# Mutating a nanobody against ribosomal protein bS6

A glutamate stands out on the β-sheet of this target, a charged side chain beside a patch of methionine, leucine and valine. The target is small ribosomal subunit protein bS6 from the PVC group of bacteria, and the binder is a 120-residue nanobody. All structures and binding effects here are computational predictions, not measurements.

Target sequence: MRRYEAMVIFPGEMDTEQLNAAVEAVRKEVEAAGGTVDNVTRMGKRTFARILQSPRKLAEGYYVLYELRLDPAKVDALRGRLALRDEVYRVQIVRIEEREQAAGSVRSKDEPGEAVGAEADKR

Starting nanobody: QVQLQESGGGLVQPGGSLRLSCTASESTALIYVMGWYRQISGKERELVARIILENGNADYSDSVKGRFTITRDNTKNTVYLQMNSLKRGDTAVYYCNARVMEDFTREDIWGQGTQVTVSS

Predicted complex (target, then binder):
Amino acid sequence: MRRYEAMVIFPGEMDTEQLNAAVEAVRKEVEAAGGTVDNVTRMGKRTFARILQSPRKLAEGYYVLYELRLDPAKVDALRGRLALRDEVYRVQIVRIEEREQAAGSVRSKDEPGEAVGAEADKR
Amino acid sequence: QVQLQESGGGLVQPGGSLRLSCTASESTALIYVMGWYRQISGKERELVARIILENGNADYSDSVKGRFTITRDNTKNTVYLQMNSLKRGDTAVYYCNARVMEDFTREDIWGQGTQVTVSS
Repeated sequence: MRRYEAMVIFPGEMDTEQLNAAVEAVRKEVEAAGGTVDNVTRMGKRTFARILQSPRKLAEGYYVLYELRLDPAKVDALRGRLALRDEVYRVQIVRIEEREQAAGSVRSKDEPGEAVGAEADKR
Repeated sequence: QVQLQESGGGLVQPGGSLRLSCTASESTALIYVMGWYRQISGKERELVARIILENGNADYSDSVKGRFTITRDNTKNTVYLQMNSLKRGDTAVYYCNARVMEDFTREDIWGQGTQVTVSS
């Protein structure tokens, strides 16, 4: 089990009940993957600066931050499951690194966990 | 692009205190987590403290719990690290970090680093 943060973006046109259901559905996916959600922080609705590059040309999204614990082997599967949900515009999962290895360092407990490819999602 | 302005380091005796600050430039990006990492000479960079700006929830490494406190002032886009009961082992370069979302892209933004030296 390692600590991760996931930023999930939901469509801005959702009403409160739709958003609450979507937020809960993502939590259930984390649990189904064997993870635990420690915190959910809603960052509010934000207008996209680059609307023409946004998925489905939508102007706004709700940003929701999940803090979670999950087996590192399950992260890619969880990301894939969340990305396939109709209500999820974007999901980015990164490890909360408690230590960052420098070149030549010896580290007995650290695991690589930071996702690569976040830039590819824009194009 | 978000830029970070750090201040507050210096030389202090063991048992002393310092306060670091880090201010993020104004931007359309969502800055959602800020904090500090440190690099002790000859070691890997390690997390010191982080805070979620929306709600103030904070995390600390075990080595600083009870001695360091991270706080935020969202009206100034600034976080503070109060470092009390400093030990020689706290000597390091301290790097402010901000995690941001520019629309759909997550980025880490780093400060240039602030030297803290604990020496008798």

Numbering is sequential along each chain, with no antibody scheme applied. The glutamate is target Glu5, and the patch comprises target Met7, Met43, Leu65 and Val94. Each mutant is made from the running best, initially the starting nanobody.

## 1. Asp103→Tyr

Set against the running best, the Asp103→Tyr mutant is predicted to bind less well. In CDR3, Asp103 lies against target Phe48 and Ala49 and hydrogen-bonds to the backbone of target Ala49 and Arg50. Tyrosine rests on Ala49 and Arg50 but loses those bonds and the Phe48 contact. Binder Tyr32 also loses its hydrogen bond to target Glu5. A short carboxylate probably suits this loop's backbone better than a ring does.

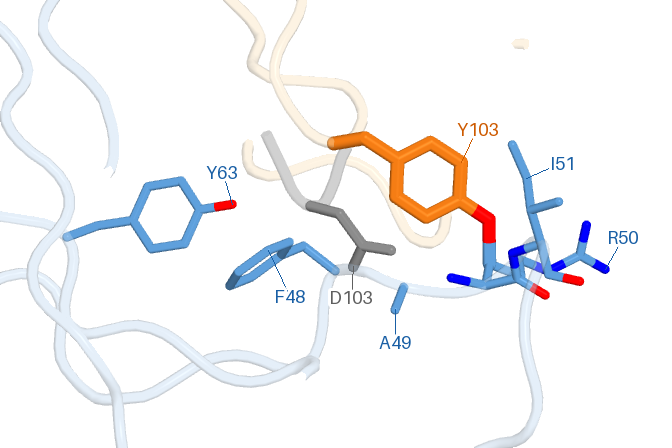
Asp103→Tyr beside target Phe48, Ala49, Arg50 and Tyr63, with the old side chain gray, the new one orange and target residues blue. Dashes in these pictures mark polar contacts in a single prediction; a bond that most other predictions lack is treated as absent in the text.

## 2. Ile52→Gln, Asp103→Trp

Status of Ile52→Gln with Asp103→Trp: predicted affinity falls far below the running best. The mutant cannot be placed reliably on the target. Ile52, in CDR2, normally contacts target Leu65 and Glu67. Glutamine makes that position polar while tryptophan removes the Asp103 carboxylate, and either could be responsible.

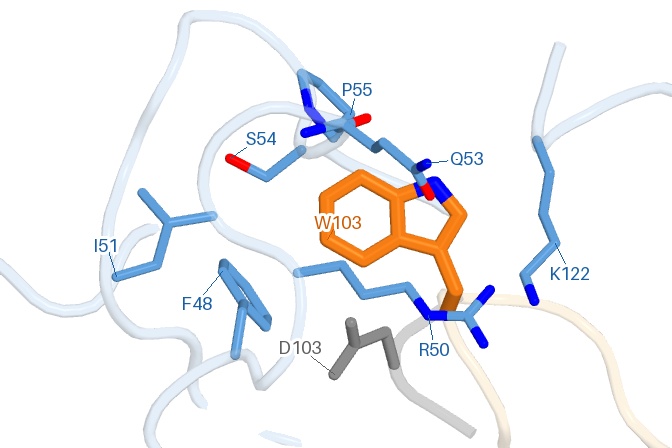
Asp103→Trp laid onto the earlier design's pose, near target Phe48, Arg50, Ile51 and Pro55.

## 3. Tyr32→Glu, Arg50→His

With Tyr32→Glu and Arg50→His, modelled binding appears greatly diminished. No dependable docked structure emerges. Tyr32, in CDR1, hydrogen-bonds to target Glu5 and covers Met7, Met43 and Leu65, while binder Arg50, in CDR2, forms a salt bridge with Glu5. The pair plausibly fails by bringing an acid toward Glu5 while withdrawing a positive partner.

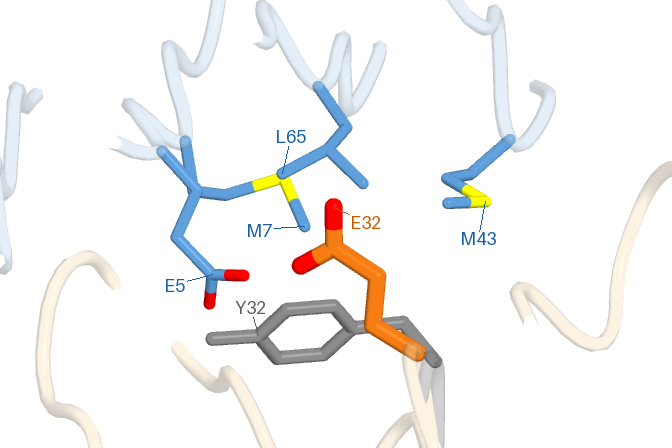
Tyr32→Glu laid onto the earlier design's pose, with target Glu5, Met7, Met43 and Leu65.

## 4. Glu54→Asp

Glu54→Asp is predicted to be roughly neutral for binding. Both acids at this CDR2 position lie against target Thr41 and Met43. The binder shifts, gaining a hydrogen bond from its Asn57 to target Glu67 but losing those from Tyr32 to target Glu5 and from the Phe104 backbone to target Gln92. The changes may offset each other, and Glu54 stays.

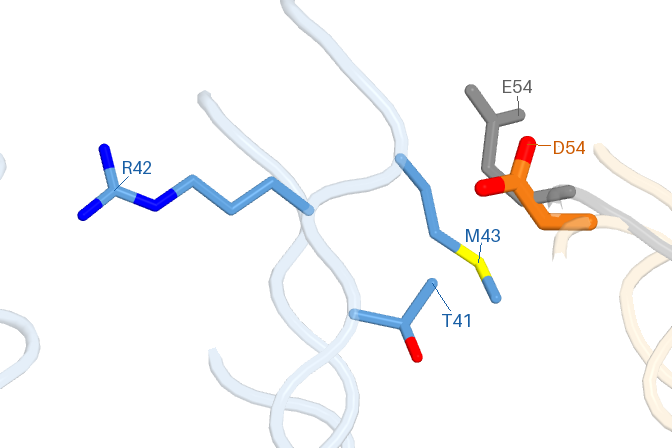
Glu54→Asp beside target Thr41, Arg42 and Met43.

## 5. Val33→Lys

The Val33→Lys mutant is indistinguishable from the running best in predicted binding. Val33, in CDR1, only grazes target Glu5, whereas lysine forms a salt bridge with it. However, the binder moves and its Arg50 loses its own bridge to Glu5. One positive partner seems simply to replace another, and the mutation is not kept.

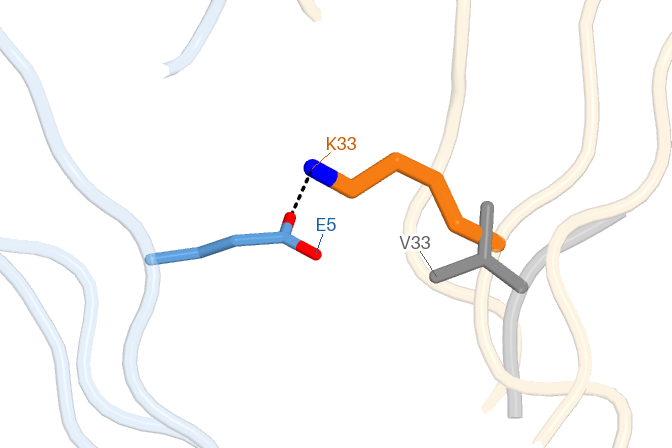
Val33→Lys next to target Glu5.

## 6. Glu102→Asp

Status of Glu102→Asp: computed affinity improves over the running best. Glu102, in CDR3, has no stable contact with the target, but aspartate forms a salt bridge with target Arg50. Since the charge is unchanged, the shorter side chain presumably positions it better. This mutant becomes the running best.

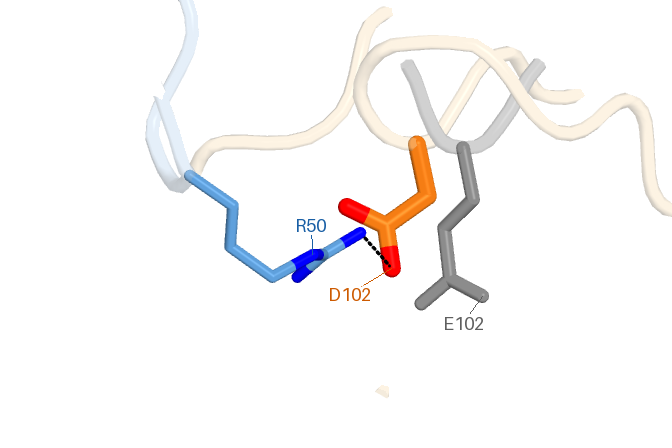
Glu102→Asp next to target Arg50.

## 7. Asn55→Ile, Thr105→Ser

In the presence of Asn55→Ile and Thr105→Ser, predicted binding drops sharply. The complex is too uncertain to read. In the running best, Asn55 in CDR2 only brushes target Thr41, and Thr105 in CDR3 only brushes target Gln92. Such light contacts do not explain so large a loss.

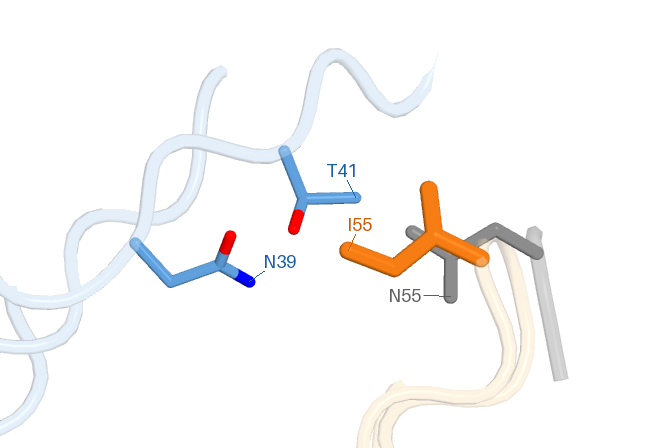
Asn55→Ile near target Asn39 and Thr41.

## 8. Met101→Trp, Asp102→Trp, Arg106→Trp

Together, Met101→Trp, Asp102→Trp and Arg106→Trp are predicted to be highly detrimental. Trp101 keeps methionine's contacts with target Met7 and Tyr63 and adds Gln92. Trp102 gives up the salt bridge to target Arg50. Trp106 still meets target Val94 but loses the backbone hydrogen bond to Gln92. The binder shifts, and its framework Glu44 leaves target Glu100 and Gln101. So much added bulk may not fit in CDR3.

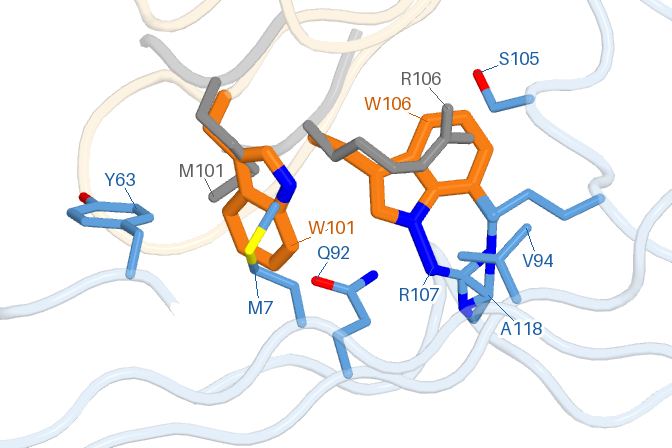
Arg106→Trp and Met101→Trp with target Met7, Tyr63, Gln92 and Val94.

## 9. Arg50→Leu, Asn55→Glu, Arg106→Met

The mutant carrying Arg50→Leu, Asn55→Glu and Arg106→Met is far inferior in modelled binding. It finds no convincing position on the target. In the running best, binder Arg50 bridges to target Glu5 and Glu67 and touches Ile96. Leucine cannot pair with those acids, and Glu55 adds negative charge to the same CDR. This is a plausible cause, although the Arg106 change, beside target Val94, may contribute.

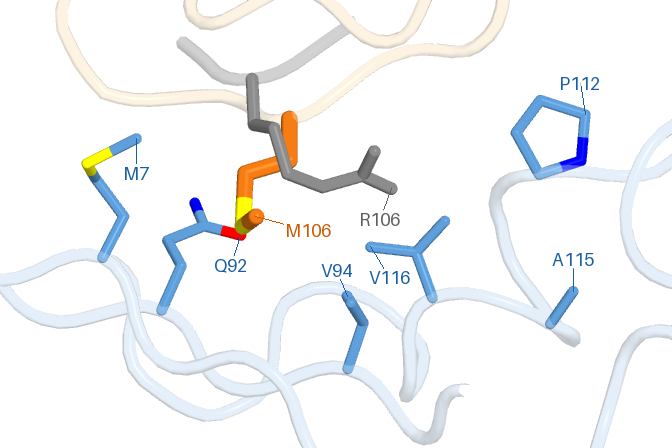
Arg106→Met near target Met7, Gln92 and Val94.

## 10. Tyr32→Gln, Asp59→Gln, Thr105→Met

Status of Tyr32→Gln, Asp59→Gln and Thr105→Met: predicted affinity is much reduced. The model gives no trustworthy complex. Gln32 can hydrogen-bond but lacks a ring to cover the hydrophobic patch, and Gln59 lacks the charge that pairs this CDR2 position with target Arg3. Both are reasonable suspects, though neither is separated from the change at 105.

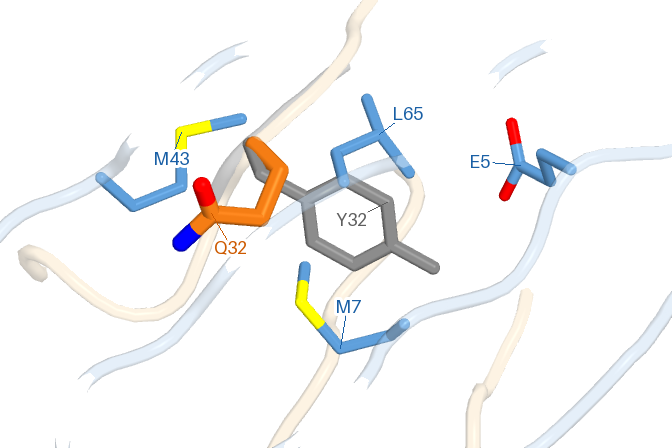
Tyr32→Gln laid onto the earlier design's pose, with target Glu5, Met7, Met43 and Leu65.

## 11. Thr105→Glu, Arg106→Ile

With Thr105→Glu and Arg106→Ile, computed binding appears enhanced. Glu105, like threonine, hardly meets target Gln92. Ile106 keeps the backbone hydrogen bond to Gln92 and now packs against it as well as Val94. Framework Tyr37 gains a hydrogen bond to the backbone of target Glu97, while binder Arg50 loses its bridge to Glu67. A compact branched side chain may suit this strand, but the credit belongs to the pair. Both mutations enter the running best.

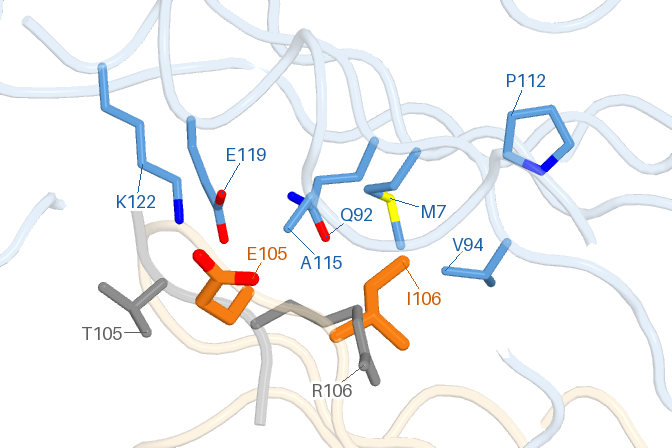
Arg106→Ile and Thr105→Glu with target Met7, Gln92 and Val94.

## 12. Tyr32→Trp, Arg99→Tyr, Glu105→Arg

The combination of Tyr32→Trp, Arg99→Tyr and Glu105→Arg is predicted to harm binding severely. Trp32 reaches target Val94 but loses Met43 and the hydrogen bond to Glu5. Replacing binder Arg99, in CDR3, removes its salt bridge to Glu5 and its hydrogen bond to the backbone of target Arg95. Arg105 finds no lasting partner. The binder shifts, and framework Tyr37 and Leu47 lose their bonds to target Glu97 and Glu98. Hydrophobic contact apparently cannot replace the polar network around Glu5.

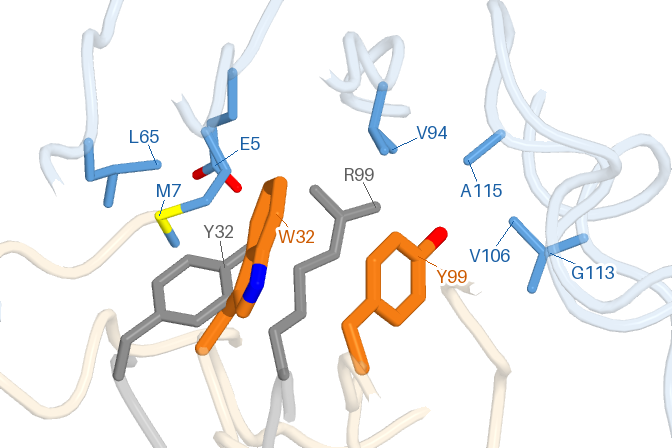
Tyr32→Trp and Arg99→Tyr with target Glu5, Met7, Leu65 and Val94.

## 13. Asp108→Asn

Compared with the running best, the Asp108→Asn mutant has weaker predicted binding. Neither side chain at this CDR3 position holds a contact with the target, and binder Arg50 even regains its bridge to target Glu67. The contacts leave this loss unexplained.

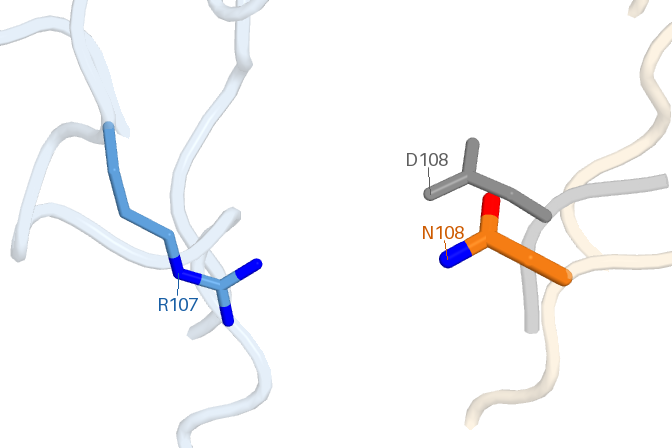
Asp108→Asn near target Arg107.

## 14. Leu30→Phe, Asp59→Glu, Glu107→Ile

Status of Leu30→Phe, Asp59→Glu and Glu107→Ile: modelled affinity rises above the running best. In CDR1, Phe30 keeps leucine's contacts with target Met43, Arg46 and Tyr63 and extends to Met7. Glu59 retains the salt bridge to target Arg3, though it lies near the like charges of Glu67 and Glu98. Position 107 makes no steady contact either way. Binder Thr28 and Asn55 lose hydrogen bonds to target Arg46 and Thr41, respectively. Fuller coverage of the patch may outweigh those costs, but Phe30 is not tested alone. All three mutations carry forward.

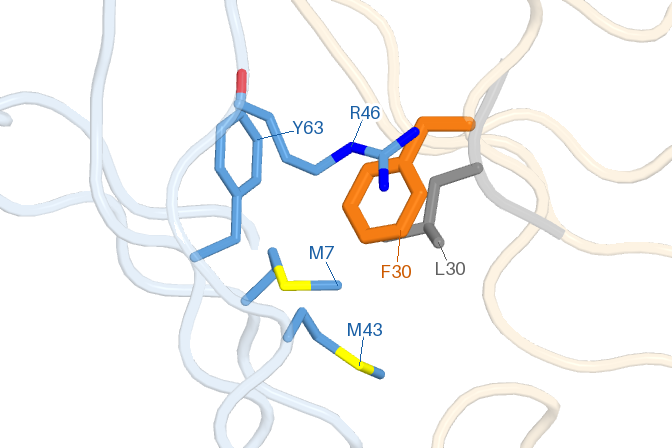
Leu30→Phe with target Met7, Met43, Arg46 and Tyr63.

## 15. Phe30→Asp, Met101→Glu, Asp103→Gly

In the presence of Phe30→Asp, Met101→Glu and Asp103→Gly, predicted binding is greatly weakened. No reliable binding mode remains. Phe30 and Met101 both rest on target Met7 and Tyr63, where acids would likely be costly to bury. Glycine also removes the side chain that grips the target's Ala49–Arg50 backbone.

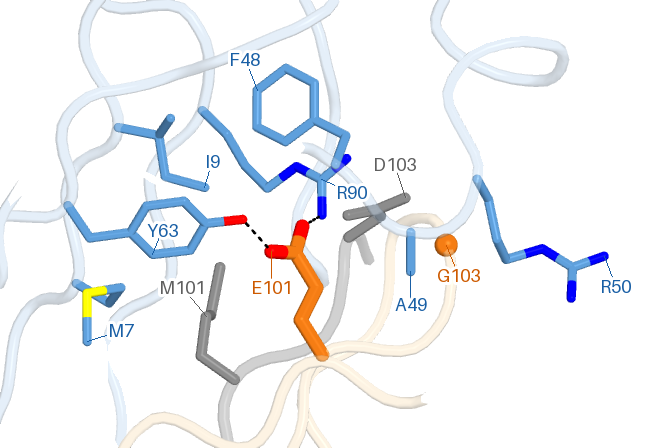
Asp103→Gly and Met101→Glu with target Met7, Phe48, Ala49, Arg50 and Tyr63.

## The resulting design

The overall best is mutant 14, which carries Leu30→Phe, Asp59→Glu, Glu102→Asp, Thr105→Glu, Arg106→Ile and Glu107→Ile. It is predicted to bind far better than the starting nanobody, with a confidently modelled interface.

Final sequence: QVQLQESGGGLVQPGGSLRLSCTASESTAFIYVMGWYRQISGKERELVARIILENGNAEYSDSVKGRFTITRDNTKNTVYLQMNSLKRGDTAVYYCNARVMDDFEIIDIWGQGTQVTVSS

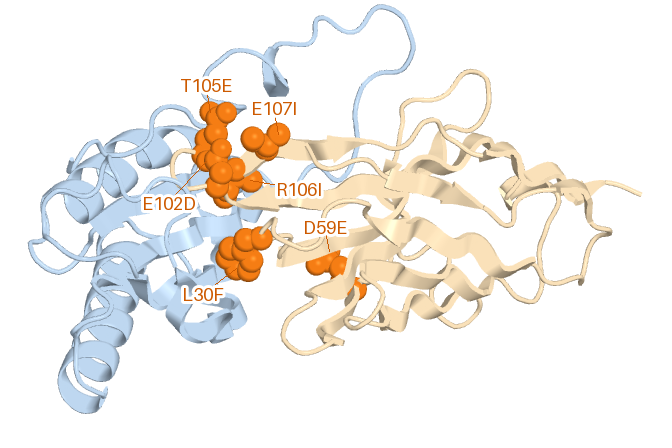
The final complex, with the target pale blue, the binder pale orange and side chains that differ from the start as orange spheres.

## What this target wants

The predictions favor surrounding target Glu5 with a tyrosine at binder position 32 and arginines at 50 and 99. An extra lysine at 33 brings no gain. On the neighboring hydrophobic surface, the best design uses Phe30, Met101, Ile52 and Ile106 to cover target Met7, Met43, Tyr63, Leu65 and Val94.

Acids are favored at the edges: binder Asp103 against the target's Ala49–Arg50 backbone, and an acid at 59 facing target Arg3. Aspartate is preferred at 102, although its salt bridge is not evident in the final model, and at 108 it outperforms asparagine for unclear reasons. Framework residues 37 and 44–47 extend the interface along target residues 97–101.

The predictions disfavor replacing Asp103, removing the partners of Glu5, putting acids on the hydrophobic patch and crowding CDR3 with tryptophans. Most of these warnings come from combined mutations, so they say more about the pattern than about any single residue.